A binder for this site had to cover a stretch of β-sheet and its flanking loops, where arginines and an aspartate lie among small polar and aliphatic residues. Burying such a surface strips water from charged groups, a cost that new contacts must repay. The target was an IPT/TIG domain-containing protein from a Gemmatimonadota bacterium, possibly a single domain of it, and the binder was an antibody Fv. All structures and binding effects described here were computed, not measured.

Target: MPGSYALKSFCSGTKPDRAGTSGNNITITGTNAIGNFSASVTSQGITTNYSGTYSTTPPDGITVHLTSPLPTDLVGTYRLRNDSLAVSGTVAGQRLSLVGTRVP

Starting Fv: VH: QVQLVQSGAELKKPGASVKLSCKASGYTFTSPFVSWVKQATGQGLEWIGEIYPGNGNTYYNEKFKGRATLTADKSTSTAYMELRSLRSEDSAVYFCARLDAGPRFDIWGTGTTVTVSS VL: DIQMTQSPSSLSASVGDRVTITCKASDHIDGFLAWYQQKPGQAPRLLISGATNLQTGVPSRFSGSGTGKDYTLTISSLQPEDFATYYCQQYLGQPFTFGGGTKVEIK

Predicted complex (target, then binder):
């Protein structure tokens, strides 16, 4: 799971936002089981910087402990395949999903 | 034992409304979403929408927005779907289903048959 | 909306046969795919999530594979209790959408 990812899609609510994801990134450090992340996400012209920790539970469970901009937890699932990381889950009754492609 | 028990069959005329119930037991009702899924006779499955009972947030398939209303009663652990302005093509079995955090439909209700005939 | 195209719509098979069902998404769903089994008069039952992960209590003769837009459910040695209709479903984003179903019948 560790690495840098270019964000290919981000969805808050009903549909993935495939447009406007250029330049957005996620950096992950640690192991497949536990680690830290930071992300810069621009949606509808607003850039938000996120940071926190994550942990995984086999086979595909993930909990993301966001610490910035506000403390909250995302609980969901992840897929890690070759160059792609995908996460889908829920934060306080809100659907979220994202797809990132690993960058060198 | 986790269960979703649905209300009994409904026979309606075109233009009427129906309100279906889905009573949850064996888990904390307020945390997982509850979805509603339509299955017309001999047809596949179509997602109608979902509700988060903890705060009442709803999401609808656009095909049903304006005709379907999802509600939940936390005190009775019961989700409801009201479908208005019924048409013959609304004749179907309607399922409620619990979504896990993933979200995957891991527990399904027993289904309610709605028949709309003139 | 992401359309799910499932094939075949039906098939006939004998006990012991290897059965393969395919599902194609109209856009990349990145492994956020579930498979359900439904017997007549019953609700669907979750078999596989994440394209490949068997649910607890699901026999190991069921397996899933695929990536991107193309996914496969395989039953390696069909048993009498496996005659049912099977549905794929994407859960990457709303609206959640299902394939048209594959009815597996006894030959």
């Amino acid at each position: 799971m560790p690495g840098s990812y270019a964000l290919k899609s981000f969805c808050s609510g009903t549909k993935p936002d495939r447009a406007g994801t250029s330049g957005n990134n996620i950096t992950i450090t640690g192991t497949n089981a536990i680690g830290n992340f930071s992300a810069s996400v621009t949606s509808q012209g607003i850039t938000t910087n996120y940071s926190g920790t994550y942990s995984t539970t086999p086979p595909d469970g993930i909990t993301v402990h966001l610490t910035s901009p506000l403390p909250t937890d995302l609980v969901g699932t992840y897929r890690l395949r070759n160059d792609s990381l995908a996460v889908s889950g829920t934060v306080a009754g809100q659907r979220l999903s994202l797809v990132g492609t690993r960058v060198p | 034992q986790v269960q979703l028990v649905q209300s009994g069959a409904e026979l309606k005329k075109p233009g009427a409304s129906v309100k279906l119930s889905c009573k949850a037991s064996g888990y904390t009702f307020t945390s997982p979403f509850v979805s509603w899924v339509k299955q017309a006779t001999g047809q596949g499955l179509e997602w109608i929408g979902e509700i988060y009972p903890g705060n009442g947030n709803t999401y609808y398939n656009e095909k049903f927005k304006g005709r379907a209303t999802l509600t939940a009663d936390k005190s009775t652990s019961t989700a409801y779907m009201e479908l208005r302005s019924l048409r013959s093509e609304d004749s179907a079995v309607y399922f409620c289903a619990r979504l896990d955090a993933g979200p995957r439909f891991d527990i399904w209700g027993t289904g309610t048959t709605v028949t709309v005939s003139s | 909306d992401i359309q799910m195209t499932q094939s075949p719509s039906s098939l006939s098979a004998s006990v012991g046969d290897r059965v393969t069902i395919t599902c194609k998404a109209s856009d990349h769903i990145d492994g956020f795919l579930a498979w359900y089994q439904q017997k007549p008069g019953q609700a669907p039952r979750l078999l596989i999530s994440g394209a490949t992960n068997l649910q607890t209590g699901v026999p190991s003769r069921f397996s899933g594979s695929g990536t991107g837009k193309d996914y496969t459910l395989t039953i390696s040695s069909l048993q009498p209790e496996d005659f049912a209709t099977y549905y794929c479903q994407q859960y990457l984003g709303q609206p959640f959408t299902f394939g048209g179903g594959t009815k597996v019948e006894i030959k």

Numbering is sequential along each chain. Heavy- and light-chain residues carry the prefixes H: and L:, and target residues carry none. Each mutant was built on and compared with the baseline, the best design up to that point.

## Mutant 1: H:N57H and L:D27L

Introducing H:N57H and L:D27L gave looser predicted binding. H:N57 in CDR-H2 had only grazed G93, as L:D27 in CDR-L1 had grazed R18. The mutant could not be placed reliably on the target, and those faint contacts did not reveal which swap mattered. The starting design remained the baseline.

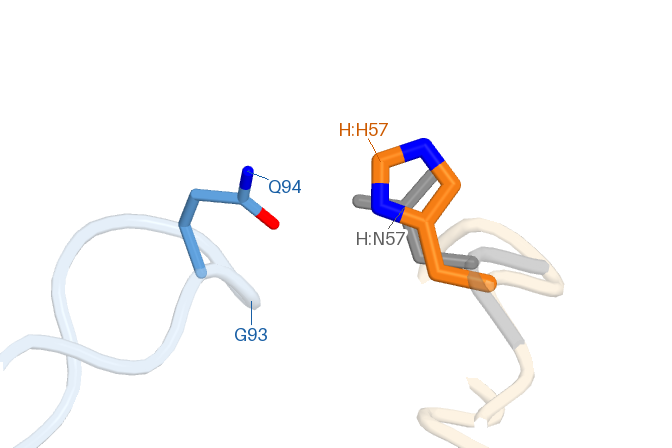
H:N57H is shown near G93 and Q94, with the old side chain gray, the new one orange and target residues blue, as in all close-ups. Only one of the repeated predictions is pictured each time, with dashes for its possible hydrogen bonds; some don't hold up in repeat predictions, and the text doesn't count them.

## Mutant 2: H:L99V

The H:L99V variant gained predicted affinity and became the baseline. Leucine and valine at this CDR-H3 position both made only marginal contact with R95. The new interactions lay in CDR-L1, where R18 formed a hydrogen bond with the L:H28 backbone and a salt bridge with L:D30. The smaller side chain may have acted indirectly, by changing how the Fv settled.

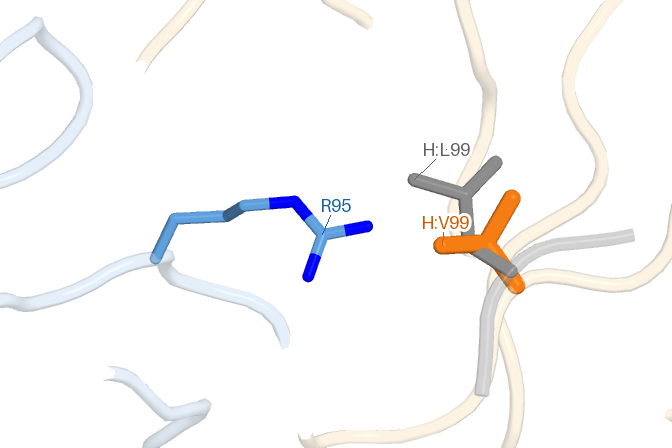
H:L99V is shown with R95.

## Mutant 3: H:F33L and H:Y52F

H:F33L with H:Y52F was predicted to weaken binding greatly, and the pair was dropped. H:F33 in CDR-H1 had rested against G93 and R95, and H:Y52 in CDR-H2 against G93. No dependable complex emerged. Flat rings suit the exposed backbone of a glycine, so losing the H:F33 ring was a plausible cause, although the missing tyrosine hydroxyl could not be excluded.

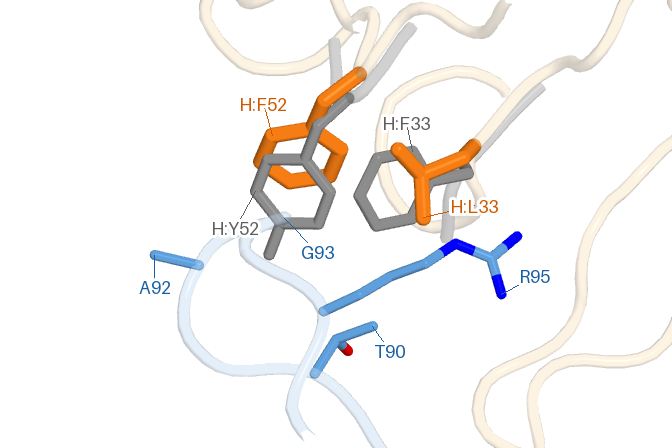
H:F33L and H:Y52F are shown with T90, A92, G93 and R95.

## Mutant 4: H:A101I and H:R104S

For H:A101I with H:R104S, the calculation indicated a large loss in affinity. In CDR-H3, H:A101 had sat against V75 while H:R104 formed a salt bridge with D60. The mutant's position on the target was unresolved. Serine could not replace the charge pair, and isoleucine may have crowded V75, but the effects were inseparable. Neither swap was kept.

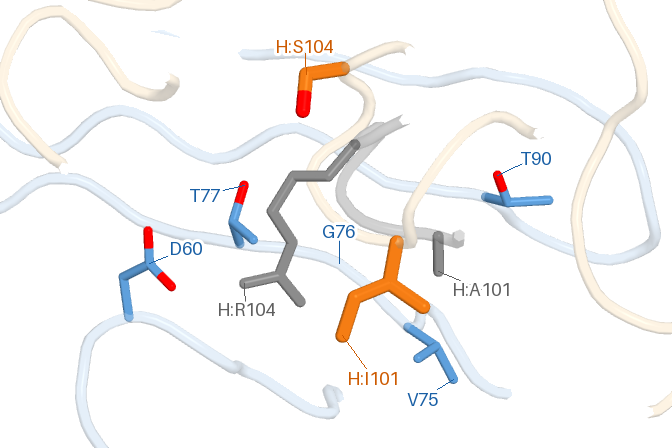
H:A101I and H:R104S are shown with D60, V75, G76, T77 and T90.

## Mutant 5: L:N53T

When L:N53T was introduced, predicted binding held steady, and the baseline stood. The CDR-L2 asparagine had contacted P59 and hydrogen-bonded to D60, whereas threonine merely brushed P59. Elsewhere, H:Y59 gained hydrogen bonds to G93 and Q94 and the L:D30 backbone gained one to R79, while H:N57 lost its bond to G93. The asparagine's bond to D60 thus appeared dispensable.

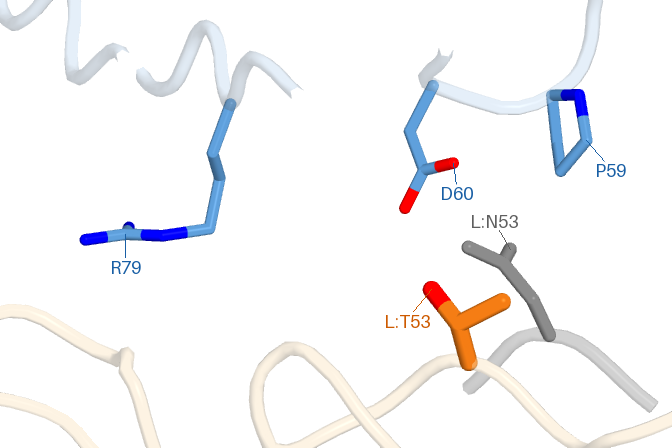
L:N53T is shown with P59, D60 and R79.

## Mutant 6: H:A101F and H:G102N

The variant carrying H:A101F and H:G102N bound far worse in the model and was discarded. The original residues had held CDR-H3 close to the sheet, with alanine against V75 and the glycine backbone hydrogen-bonded to T77. No credible binding geometry remained. Added bulk at either position may have prevented that close approach.

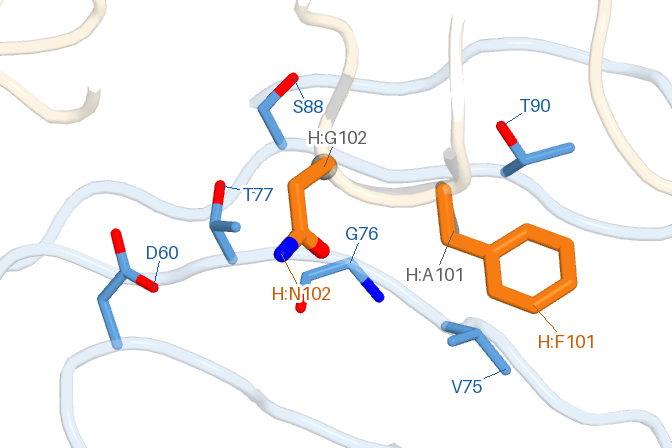
H:A101F and H:G102N are shown with D60, V75, G76, T77, S88 and T90.

## Mutant 7: H:D100Y

Introducing H:D100Y gave much looser predicted binding, so the aspartate was retained. It had made only slight contact with R95, too little to explain the effect, and the mutant had no reliable placement. The aspartate may have supported the shape of CDR-H3 or offset nearby positive charge.

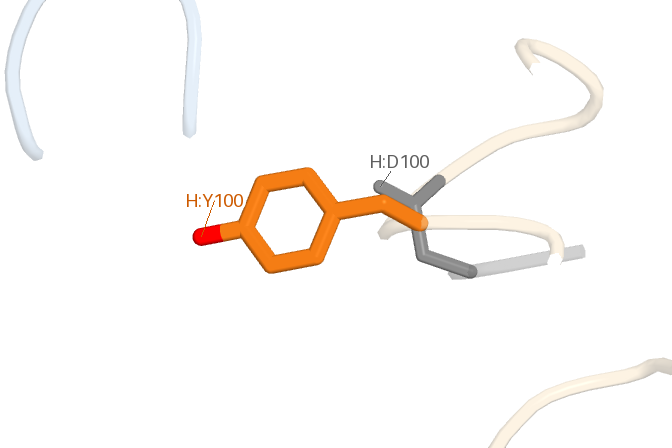
H:D100Y is shown with no target residue close enough to be drawn.

## Mutant 8: L:F32Q

The L:F32Q variant lost predicted affinity and was set aside. The CDR-L1 phenylalanine had covered R79, A86, V87 and S88, whereas glutamine made just a hydrogen bond to S88. A new salt bridge from L:D1 to K15 and a contact from L:Q94 to G13 did not compensate. This patch appeared to prefer broad aromatic coverage to a polar bond.

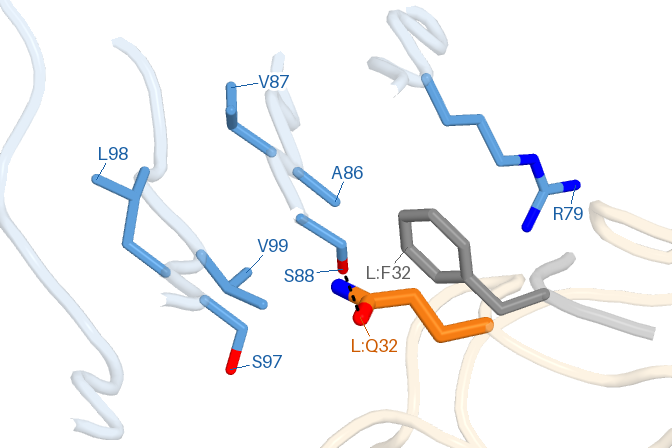
L:F32Q is shown with R79, A86, V87, S88 and the segment S97 to V99.

## Mutant 9: L:G93A

L:G93A was predicted to leave binding essentially unchanged and was not carried forward. The CDR-L3 glycine had skimmed K15 and P16, and alanine settled against P16. There was evidently room for a methyl group, but little reward for it.

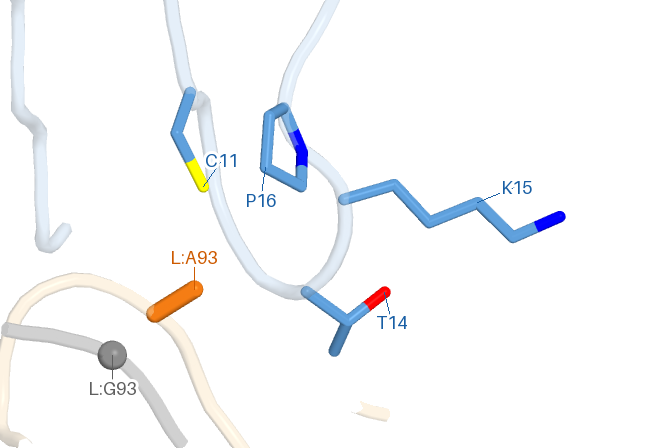
L:G93A is shown with C11, T14, K15 and P16.

## Mutant 10: H:G102Y and H:F105S

For H:G102Y with H:F105S, the computed result was a loss in affinity, leaving the baseline in place. Tyrosine kept the backbone hydrogen bond to T77 and added contacts with G61, G76 and T77. However, H:R104 lost its salt bridge to D60, and H:N57 its bond to G93. Neither residue at H:105 touched the target consistently, so serine may have acted by unsettling CDR-H3, or the tyrosine may have displaced the arginine.

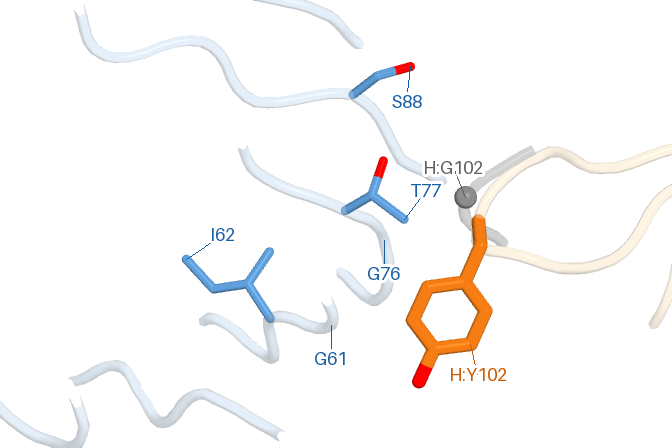
H:G102Y is shown with G61, I62, G76, T77 and S88.

## Mutant 11: L:D27S

With L:D27S in the baseline, predicted binding stayed level, and the swap was not adopted. Serine gave up the aspartate's faint contact with R18, and the L:H28 backbone bond to R18 also disappeared, while L:Q94 gained contact with T14. The charge at this position seemed to contribute little.

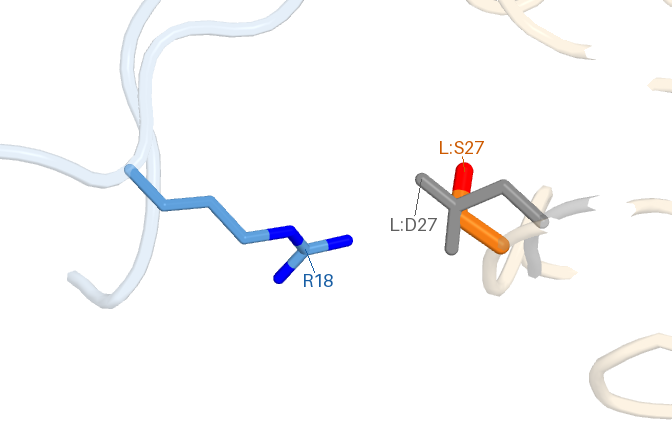
L:D27S is shown with R18.

## Mutant 12: H:Y52L and L:N53K

The H:Y52L and L:N53K variant was modelled as binding far worse and was dropped. The swaps removed the ring over G93 and the asparagine beside P59 and D60, and no trustworthy complex was obtained. Since threonine had been tolerated at L:53, loss of the asparagine alone was an unlikely cause. The missing ring, or a lysine near R79, was more plausible.

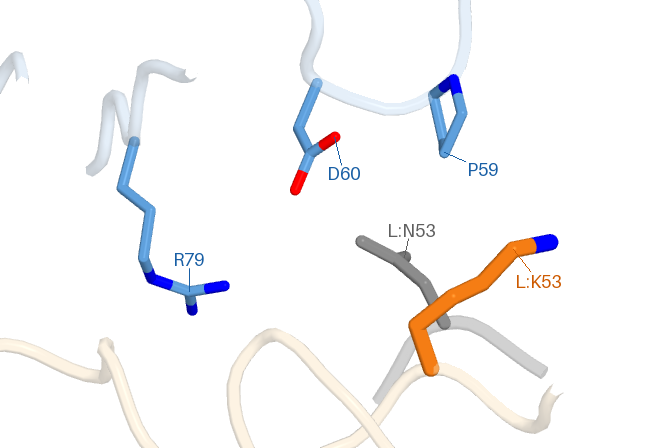
L:N53K is shown with P59, D60 and R79.

## Mutant 13: H:R104M

Introducing H:R104M loosened predicted binding sharply, and the arginine stayed. Methionine is similarly long but cannot form the salt bridge to D60, and the mutant found no well-defined position. This single swap suggested that the charge pair was an anchor, and that its loss could have sufficed to explain mutant 4.

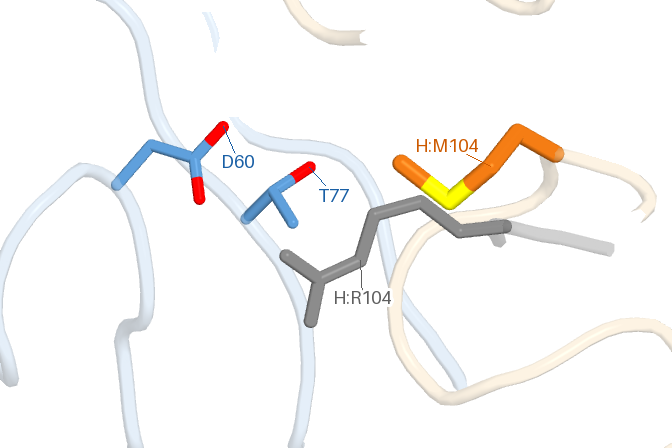
H:R104M is shown with D60 and T77.

## Mutant 14: L:N53F

The L:N53F variant gained predicted affinity and became the baseline. Phenylalanine gave up the hydrogen bond to D60 but lay against P59, D60 and R79, while H:N55 lost a bond to the A92 backbone. Aromatic rings pair well with proline and arginine, and this one probably covered surface that asparagine and threonine were too small to reach.

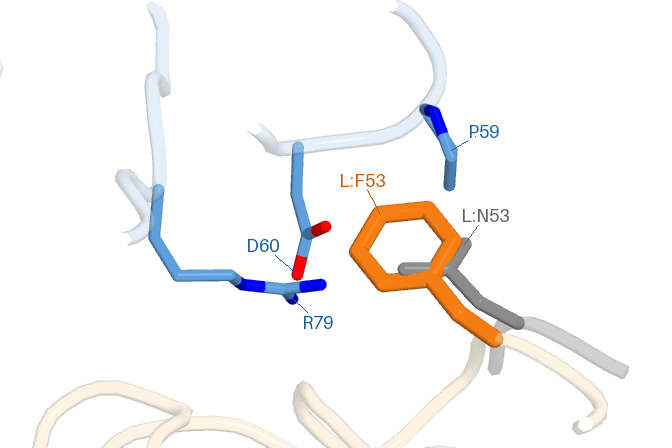
L:N53F is shown with P59, D60 and R79.

## Mutant 15: L:G31D

L:G31D was predicted to strengthen binding and was carried forward. The CDR-L1 glycine had hardly reached R79, whereas aspartate formed salt bridges with both R79 and R81. Hydrogen bonds also appeared from the L:G66 backbone to R81 and between the backbones of L:Q94 and G13, and H:F33 gained contact with T90. Supplying a counter-charge for two neighbouring arginines was the likeliest source of the gain.

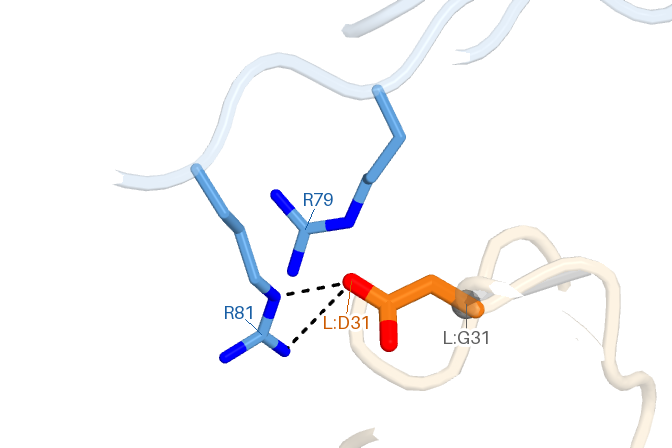
L:G31D is shown with R79 and R81.

## Mutant 16: H:V99D and H:A101S

For H:V99D with H:A101S, the model indicated a large loss in affinity, and both were discarded. Aspartate turned a marginal contact with R95 into a salt bridge. Serine, however, touched G76 and lost the alanine's V75 contact and backbone bond to T90. Hydrogen bonds from H:D100 to R95, H:G102 to T77 and H:Y59 to G93 also vanished. Either swap may have shifted CDR-H3, at a cost the new salt bridge could not repay.

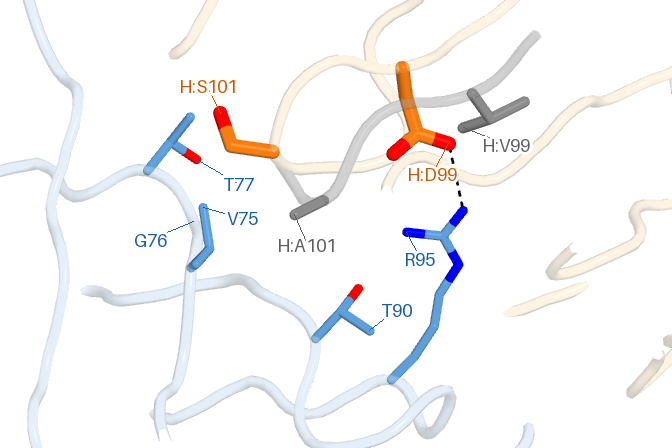
H:V99D and H:A101S are shown with V75, G76, T77, T90 and R95.

## Mutant 17: H:Y59N and L:D30M

When H:Y59N and L:D30M were introduced, predicted binding improved, and both were kept. In CDR-H2, asparagine exchanged the tyrosine's hydrogen bonds to G93 and Q94 for contact with G13. In CDR-L1, methionine gave up the aspartate's R18 salt bridge and V99 contact to lie along R81, S84, L85 and A86.

H:W47 also reached T14, and L:F32 gained Y78 and R79, while the L:D27 salt bridge to R18 and the L:G66 and L:T67 contacts with R81 were lost. Broader nonpolar contact may have outweighed the polar losses, but neither swap was tested alone.

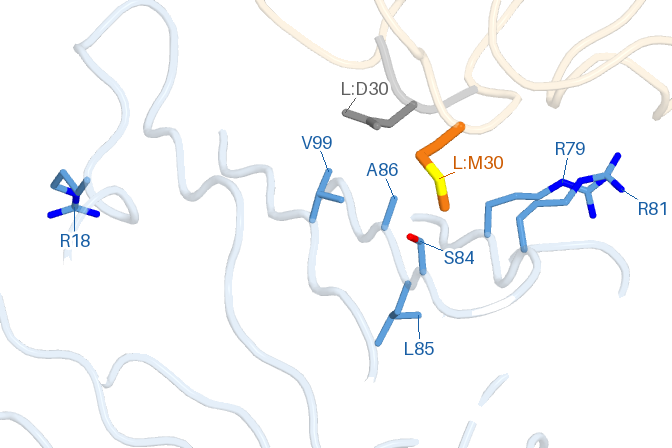
L:D30M is shown with R18, R79, R81, S84, L85, A86 and V99.

## The final design and the target's preferences

Mutant 17 was the best design overall. It carried H:Y59N, H:L99V, L:D30M, L:G31D and L:N53F, and was predicted to bind far better than the starting Fv, with a confidently modelled interface.

Final Fv: VH: QVQLVQSGAELKKPGASVKLSCKASGYTFTSPFVSWVKQATGQGLEWIGEIYPGNGNTNYNEKFKGRATLTADKSTSTAYMELRSLRSEDSAVYFCARVDAGPRFDIWGTGTTVTVSS VL: DIQMTQSPSSLSASVGDRVTITCKASDHIMDFLAWYQQKPGQAPRLLISGATFLQTGVPSRFSGSGTGKDYTLTISSLQPEDFATYYCQQYLGQPFTFGGGTKVEIK

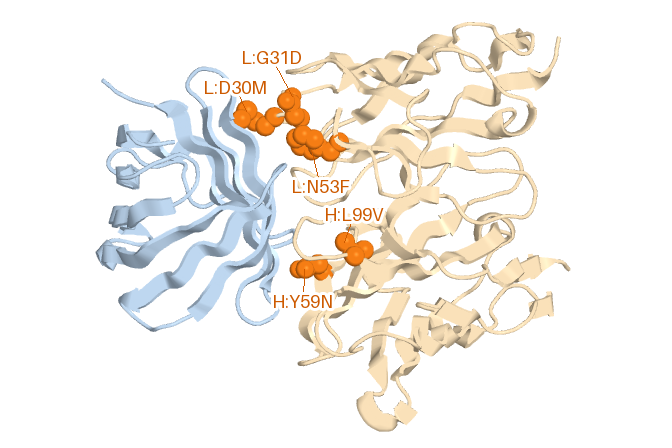
The final complex is shown with the target pale blue, the binder pale orange and the side chains that differ from the start as orange spheres.

The predictions favored arginine at H:104 opposite D60, aspartate at L:31 between R79 and R81, and aromatic rings at L:32 over A86 to S88 and at L:53 against P59 and R79. In CDR-H3, they preferred valine to leucine at H:99 and aspartate to tyrosine at H:100. R95 remained paired with H:E50 and flanked by H:P103, neither of which was varied.

Evidence from paired swaps was less certain. It favored keeping H:F33 and H:Y52 over G93, keeping H:A101 and H:G102 small beside V75 and T77, and combining methionine at L:30 with asparagine at H:59. The changes to avoid were removing the charge at H:104, trading interface rings for smaller side chains, and adding bulk to CDR-H3. An extra salt bridge or hydrogen bond did not improve predicted binding when it came at the expense of an established fit.